The starting design is a 63-residue minibinder that lays two helices across a largely helical face of its target, a gene transfer agent family protein from Bradyrhizobium.

Target sequence: MGGNPLKGEVSFVGSDGESRKLSFSAEALFRLEEQLGKKMGAIEADMRDPEKFGLGVIRTMFWAGLLDLYPDLELKDVGRHFSRVDPVEACSLVVRAFNGAFGTLTEAAPAIPPEPGQTQ

Starting binder: QRRRRITRREYRRAANFIRGTIENLEKLARRLGLDTDRTRRRIRELEEEGEEIIEERAELVEA

A model of the two together, with the target as the first chain:
Amino acid sequence: MGGNPLKGEVSFVGSDGESRKLSFSAEALFRLEEQLGKKMGAIEADMRDPEKFGLGVIRTMFWAGLLDLYPDLELKDVGRHFSRVDPVEACSLVVRAFNGAFGTLTEAAPAIPPEPGQTQ
Amino acid sequence: QRRRRITRREYRRAANFIRGTIENLEKLARRLGLDTDRTRRRIRELEEEGEEIIEERAELVEA
């Protein structure tokens, strides 16, 4: 398990044999919201819902996690980077990277107005 | 680089989210028929890493 989990970075070997990393920066999370048409709070709710936690959301999150390395990557092309990774491993990489980033990059709870750094 | 502080509520939310998403991955693997020894080993590794993240977040909690 490479990368820096505290920053939401996880390393994996891409389909070309090169080491790559998933990284959920603030920009990556913004693009993820745009792509899914949902705010981060709803995306978090989807990940906690066993009926909505599935390969589609995971593929989109995998795409978002690659954008720091490949800013022009299109969702349709993401398979080039993980075709050697079975579906469960791809999910585990995304979950690991996203969980590492969770709560450190969120500025305030989406749709809730309290100040950043306050409890609630 | 001093710590980025979090509240106890933020810590609990992060811990619950991390554990919940790993549980959902396990459920997904079973639904897809991918509940193999290899898959169980990878999920166990993810659980261990998740607990490390949770422990590291505990160090960021304000007194």
């Amino acid at each position: 398990m490479g990368g820096n989990p505290l920053k939401g970075e996880v390393s994996f070997v891409g389909s070309d044999g090169e080491s790559r990393k998933l990284s959920f920066s603030a920009e990556a999370l913004f693009r993820l919201e745009e792509q899914l048409g949902k705010k981060m709070g709803a995306i978090e709710a989807d990940m906690r819902d066993p009926e909505k936690f599935g390969l589609g959301v995971i593929r989109t999150m995998f795409w978002a996690g690659l954008l720091d390395l490949y800013p022009d990557l299109e969702l349709k092309d993401v398979g080039r980077h993980f075709s050697r990774v079975d579906p469960v491993e791809a999910c585990s990489l995304v979950v690991r990277a996203f969980n590492g980033a969770f709560g450190t990059l969120t500025e305030a709870a989406p749709a809730i107005p309290p100040e950043p750094g306050q409890t609630q | 680089q001093r710590r980025r502080r979090i509240t106890r509520r933020e810590y609990r939310r992060a811990a619950n989210f991390i554990r919940g998403t790993i549980e959902n991955l396990e459920k997904l693997a079973r639904r897809l028929g991918l509940d193999t020894d290899r898959t169980r080993r990878r999920i166990r590794e993810l659980e261990e890493e998740g607990e490390e993240i949770i422990e590291e977040r505990a160090e960021l909690v304000e007194a």

All structures here are computed, and each effect comes from comparing modelled interfaces, not from measurement.

On helix 1 of the binder, F17 nestles among target E44, M47, R48, F98 and F102, while L25, L28 and L32 follow the surface around target F53 and L55. Helix 2 runs alongside target V88 to G100, with L46 in the middle and salt bridges to target D86, E89 and R96. All mutations are in the binder.

We begin with R42E/I53L. R42 forms a salt bridge with target E89, and I53 rests against target G100. The prediction for this pair: probably a better binder. E42 now bridges to target R96 and hydrogen bonds to S92, while L53 reaches target N99 as well as G100. Either the new charge pairing or the broader packing could be responsible, and both mutations are carried forward.

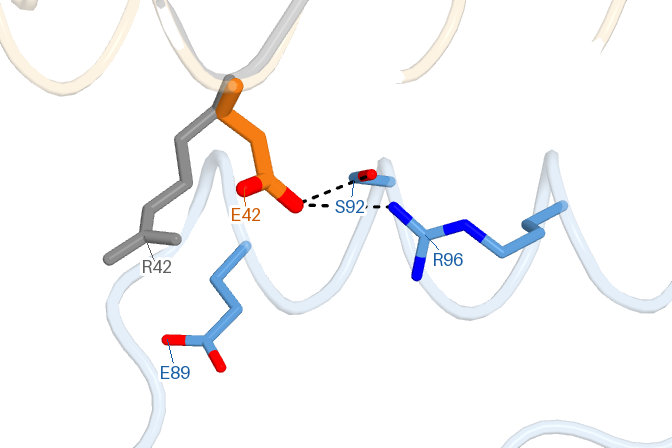
R42E with target E89, S92 and R96; in the close-ups the old side chain is gray, the new one orange and target residues blue. The close-ups each come from a single predicted structure, whose polar contacts are dashed; the description keeps to bonds found in a majority of the models.

F17D/R57W changes the ring lodged beside target M47, F98 and F102, and an arginine that hydrogen bonds to the target backbone at N99 and F102. Predicted affinity falls far below that of the best design so far. No reliable bound arrangement emerges. Burying a carboxylate among greasy side chains is probably costly, though the lost hydrogen bonds may also count.

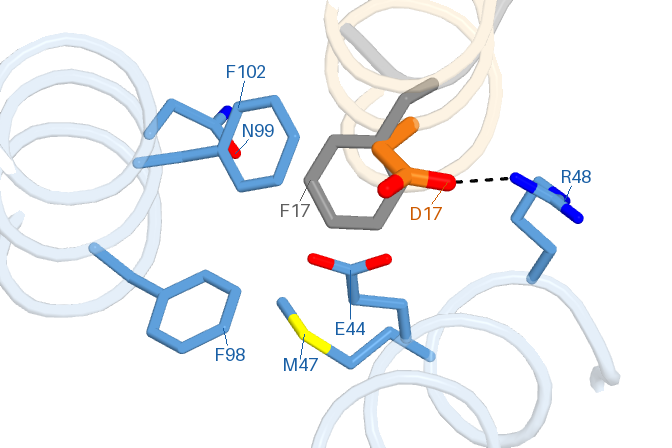
F17D with target E44, M47, R48, F98 and F102.

In T39Y/E49Q, the original threonine touches target V88 and the glutamate pairs with target R96. Modelling suggests much poorer binding, and leaves the binder's placement uncertain. Tyrosine may crowd the valine, and neutral glutamine cannot keep the salt bridge, but the two effects cannot be separated.

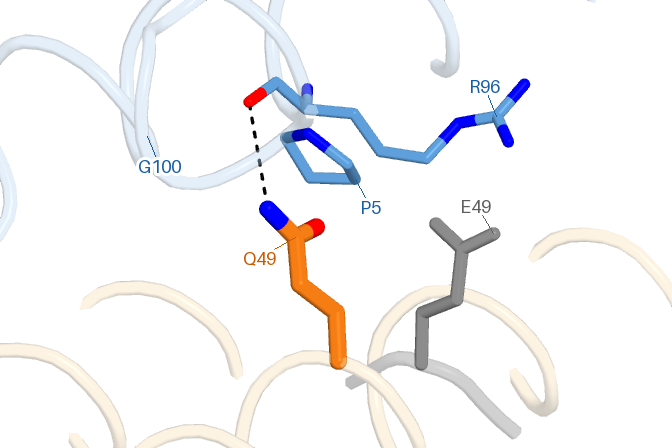
E49Q with target P5, R96 and G100.

F17M/L25R replaces the ring next to target F98 and F102, along with a leucine lying against target F53, C91 and S92. Together these are predicted to strongly disfavor binding, with no settled complex. A plausible cause is that arginine brings a charge into a mostly nonpolar patch, although methionine also gives up aromatic packing.

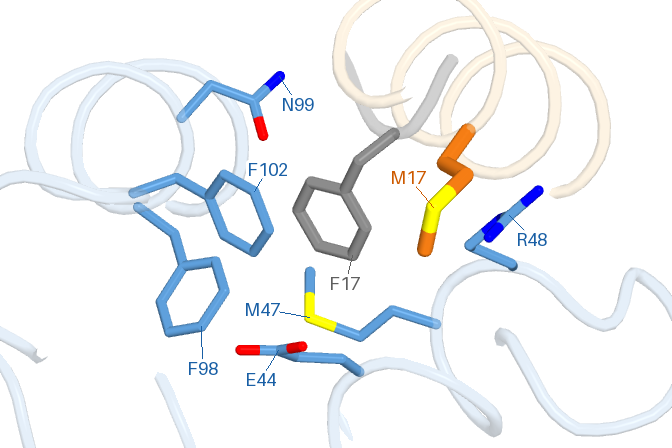
F17M with target E44, M47, R48, F98 and F102.

Consider I18Q/T21F. I18 leans on target N99, and T21 hydrogen bonds to that asparagine while touching target M47. The change greatly decreases the binder's computed affinity, and the new contacts cannot be trusted. Phenylalanine lacks the hydroxyl and may be too large, while glutamine makes a hydrophobic contact polar.

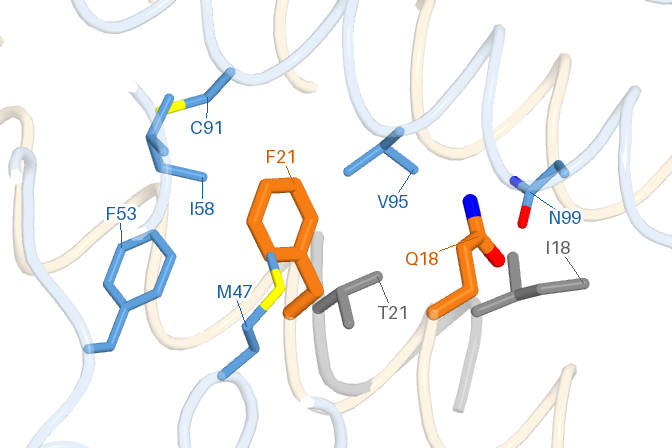
T21F and I18Q with target M47, F53, V95 and N99.

R57L alone replaces the arginine that hydrogen bonds to the backbone of target N99 and F102. The computed verdict: probably a worse binder. L57 only grazes target G103. A leucine side chain has no hydrogen bond donor to offer a carbonyl, which likely explains the loss.

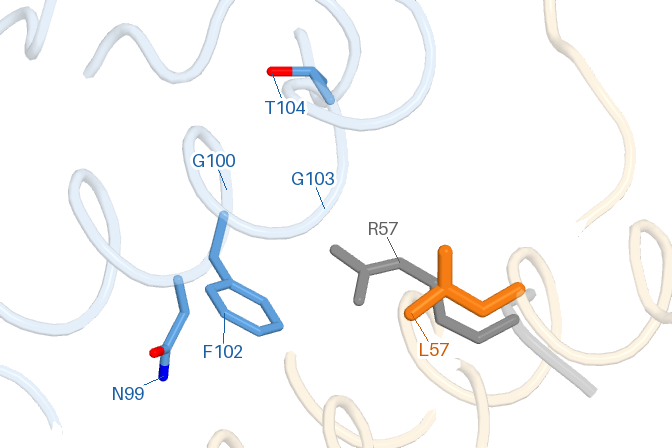
R57L with target N99, G100, F102 and G103.

L28D alters a helix 1 leucine that covers target F53 and G54. Predicted affinity drops steeply, and the binder finds no dependable position. Aspartate would presumably have to shed water against an uncharged surface, and it is also a poorer helix former.

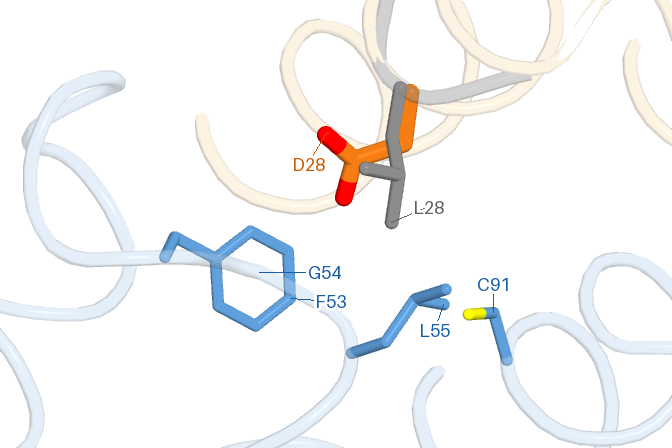
L28D with target F53, G54, L55 and C91.

L53R revisits the leucine lying over target N99 and G100. The calculation suggests far poorer binding, without a well-defined complex. Glycine lets a neighboring helix approach closely, so there may be little room here for a long, charged side chain.

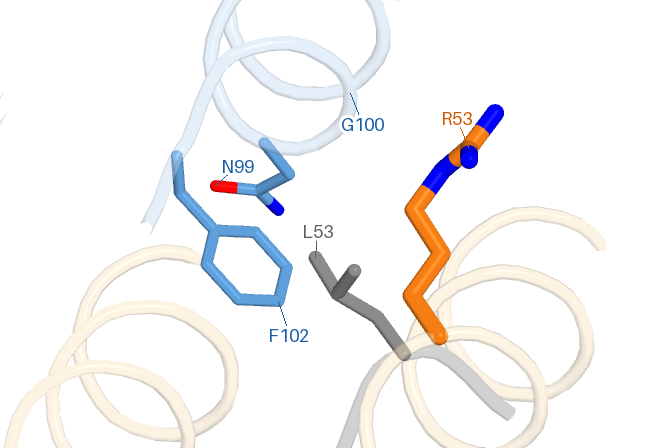
L53R with target N99, G100 and F102.

L25E/E49R changes the leucine beside target F53 and C91 and the glutamate paired with target R96. In the model, this combination heavily disfavors binding, and no clear docking results. R49 would face a like charge, while E25 would sit in largely nonpolar surroundings. Either could be enough.

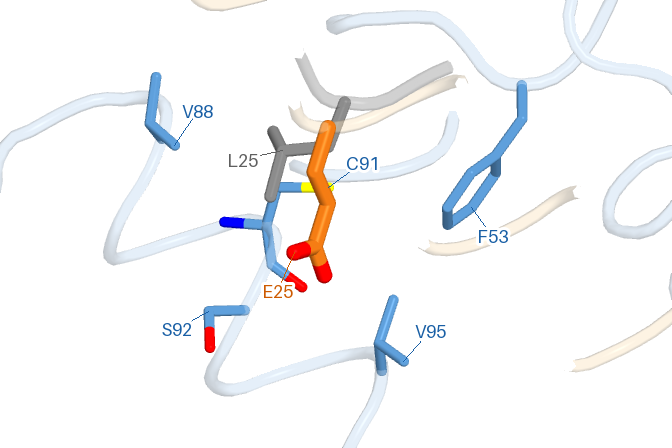
L25E with target F53, V88, C91, S92 and V95.

F17M/T39G again replaces the ring beside target M47, F98 and F102, this time along with the threonine on target V88. The change leaves predicted affinity about where it was, and it is not kept. M17 retains the ring's neighbors except target M47, and G39 hardly reaches target V88. Binder E42 picks up that valine, while binder R38 loses its salt bridge to target D86 and binder R57 its hydrogen bond to target F102. Methionine seems a passable hydrophobic substitute, which points to L25R as the likelier problem in F17M/L25R.

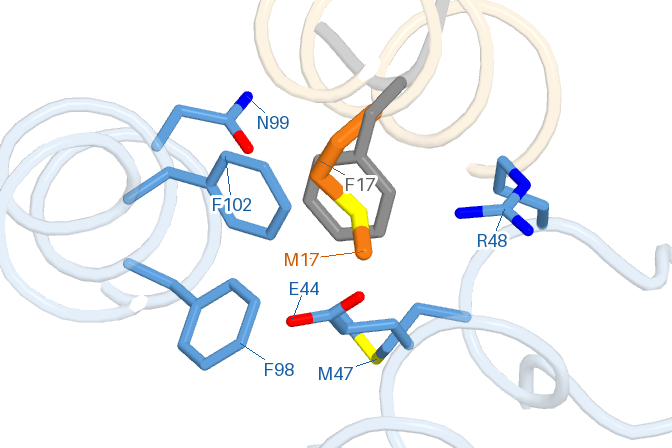
F17M with target E44, M47, R48, F98 and F102.

In T21L/L34Y, the threonine contacts target M47 and N99, and the leucine, in the loop between the helices, contacts target P87 and V88. The prediction here: probably a much worse binder. There is no trustworthy structure to inspect. Both mutants at position 21 remove its hydrogen bond and add bulk, suggesting a need for a small polar residue, but neither tests that alone.

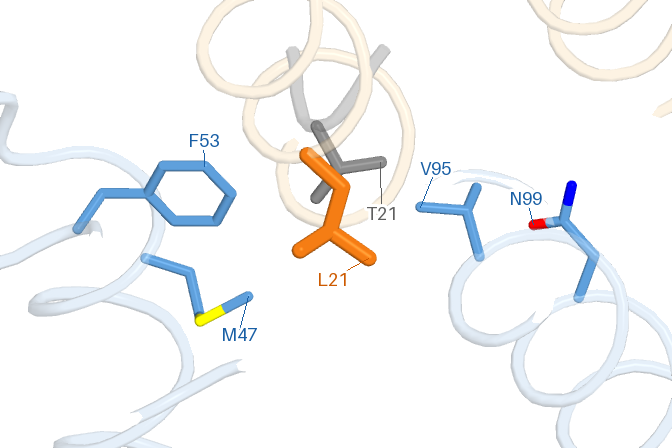
T21L with target M47, F53, V95 and N99.

L32V shortens the side chain that meets target L55 near the end of helix 1. Expected affinity goes down. V32 makes no lasting contact with the target, so hydrophobic character is apparently not enough without leucine's reach.

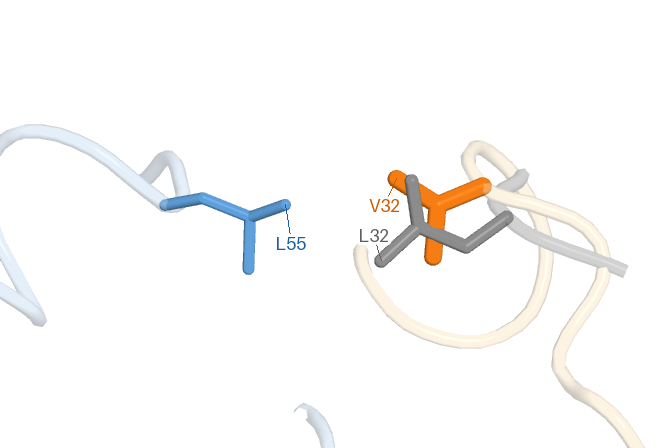
L32V with target L55.

R38L removes the arginine that forms a salt bridge with target D86. Modelling points to much weaker binding, with the binder's position unresolved. The contacts do not fully explain this, since F17M/T39G loses the same bridge at little apparent cost. A long polar side chain may matter here beyond that one pairing.

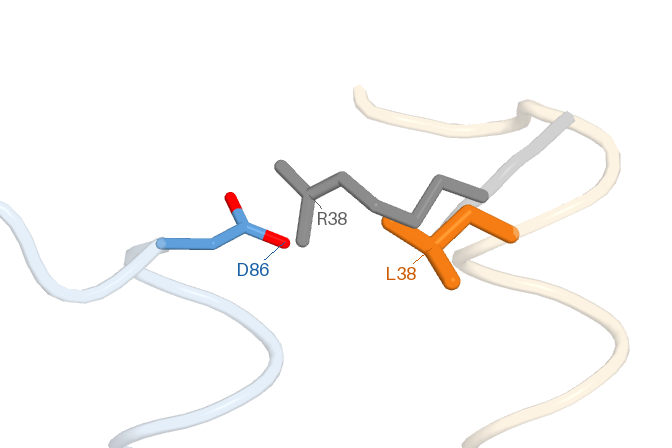
R38L with target D86.

A14Y/L46W enlarges an alanine facing target F102 and a leucine seated among target S92, V95 and R96. These interface mutations are predicted to work strongly against binding, and yield no convincing complex. Both sites may already be snug, so that a large ring at either pushes the helices off the target.

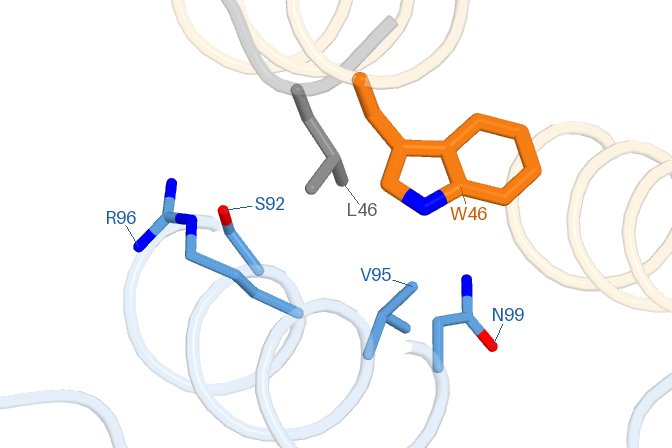
L46W with target S92, V95, R96 and N99.

R2P/T39G changes an N-terminal arginine with no persistent target contact and the threonine on target V88. The change increases the binder's predicted affinity, and both mutations join the best design so far. P2 has no regular partner either, and G39 just brushes target V88. Binder I43 now meets that valine, binder E42 touches target E89, and binder R38 trades its salt bridge with target D86 for simple packing. Glycine may let helix 2 settle differently, but T39G with F17M was neutral, so it cannot take sole credit.

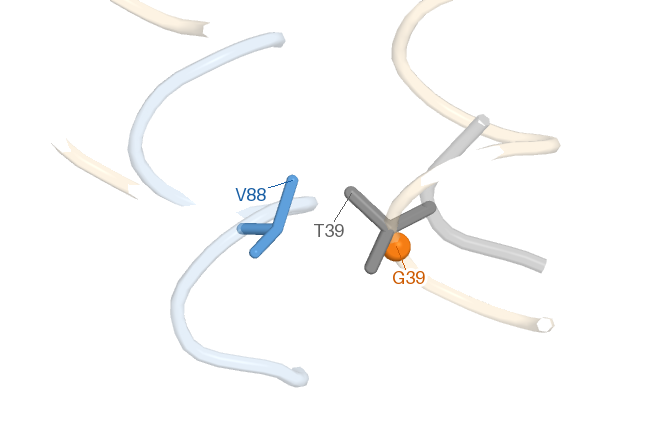
T39G with target V88.

L53P/E56V changes a leucine now touching target L6, N99 and G100, and a glutamate that only skims target L6. Computed affinity goes down sharply, and no binding mode stands out. Proline lacks the backbone NH that a helix needs, making distortion of helix 2 a likely cause, though valine may contribute.

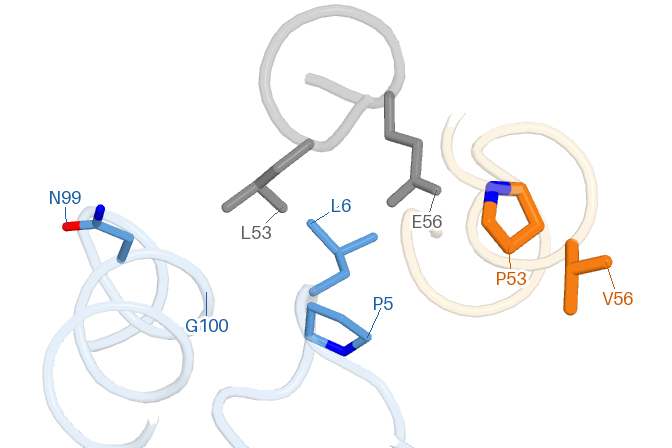
L53P and E56V with target P5, L6, N99 and G100.

L46F/E56S replaces the leucine among target S92, V95 and R96, plus the same glutamate near target L6. The model suggests far poorer binding and cannot place the binder with confidence. As with L46W, an aromatic ring may fit badly against the target helix, although a second mutation again clouds the inference.

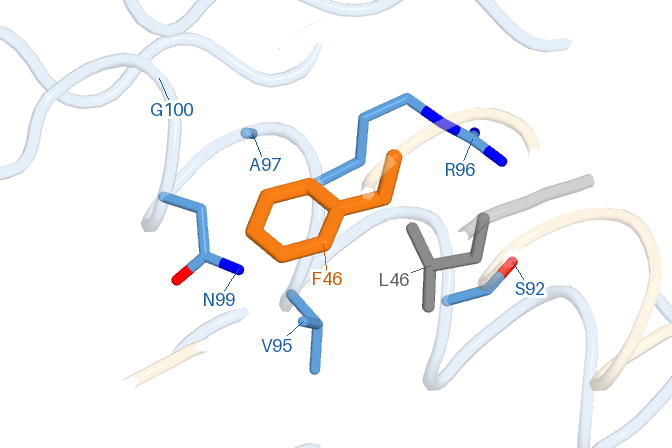
L46F with target S92, V95, R96 and N99.

R57L returns, now in the design carrying P2 and G39, where the arginine still hydrogen bonds to the backbone of target N99 and F102. The mutation is predicted to disfavor binding. L57 settles against target L6, and binder R4 loses a contact with target E107. Seeing this result in two backgrounds strengthens the case that the site prefers a hydrogen bond donor.

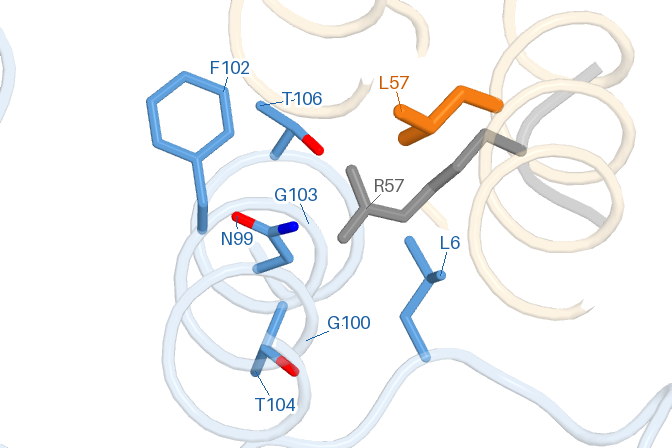
R57L with target L6, N99, F102 and G103.

A29F puts a ring on helix 1 where alanine by now scarcely reaches target V88. The change increases the binder's modelled affinity and is kept. F29 lies against target V88 and C91, probably filling hydrophobic space that alanine left empty. Binder L25 shifts from target S92 to V95, and binder R38 regains its salt bridge with target D86. Binder L28 and R4 lose touch with target F53 and E107, respectively.

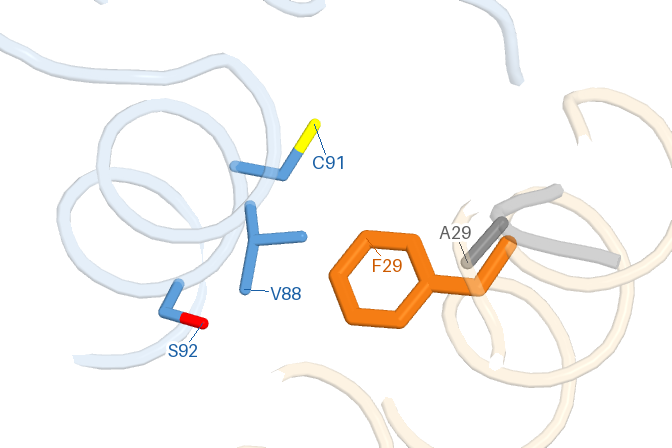
A29F with target V88, C91 and S92.

The best design overall carries R2P/A29F/T39G/R42E/I53L. It is predicted to bind far better than the starting design, and its interface is modelled with confidence.

Final binder: QPRRRITRREYRRAANFIRGTIENLEKLFRRLGLDTDRGRREIRELEEEGEELIEERAELVEA

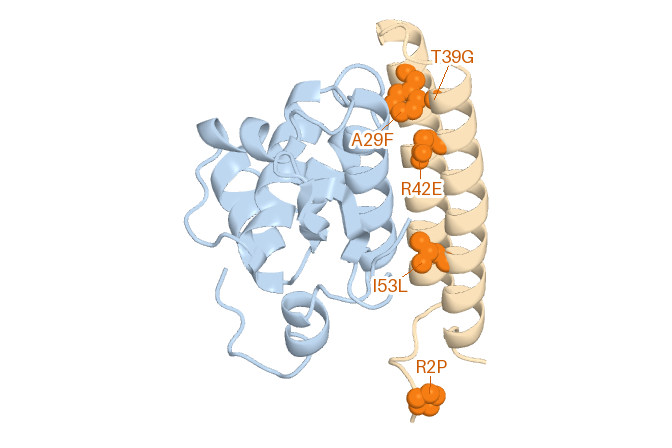
The final complex, with the target pale blue, the binder pale orange and side chains that differ from the start as orange spheres.

For this target, the predictions favor a hydrophobic stripe along binder helix 1: phenylalanine, or perhaps methionine, at 17 beside target F98 and F102, leucines at 25, 28 and 32 along target F53 to L55, and phenylalanine at 29 against target V88 and C91. Polar contacts accompany it, with binder T21 bonding to target N99. Binder R13 pairs with target E44 and binder N24 bonds to the target backbone, though neither was varied.

On helix 2, they favor leucines at 46 and 53, glutamates at 42 and 49 flanking target R96, arginine at 38 near target D86 and E89, and arginine at 57 to reach the target backbone at F102. Position 39 accepts glycine. The clearest things to avoid are aspartate at 28, arginine at 53, a shorter side chain at 32 and leucine in place of R38 or R57. The double mutants add less certain warnings against charge at 17 or 25, bulk at 14, 21, 39 or 46, loss of the acid at 49, and proline within helix 2.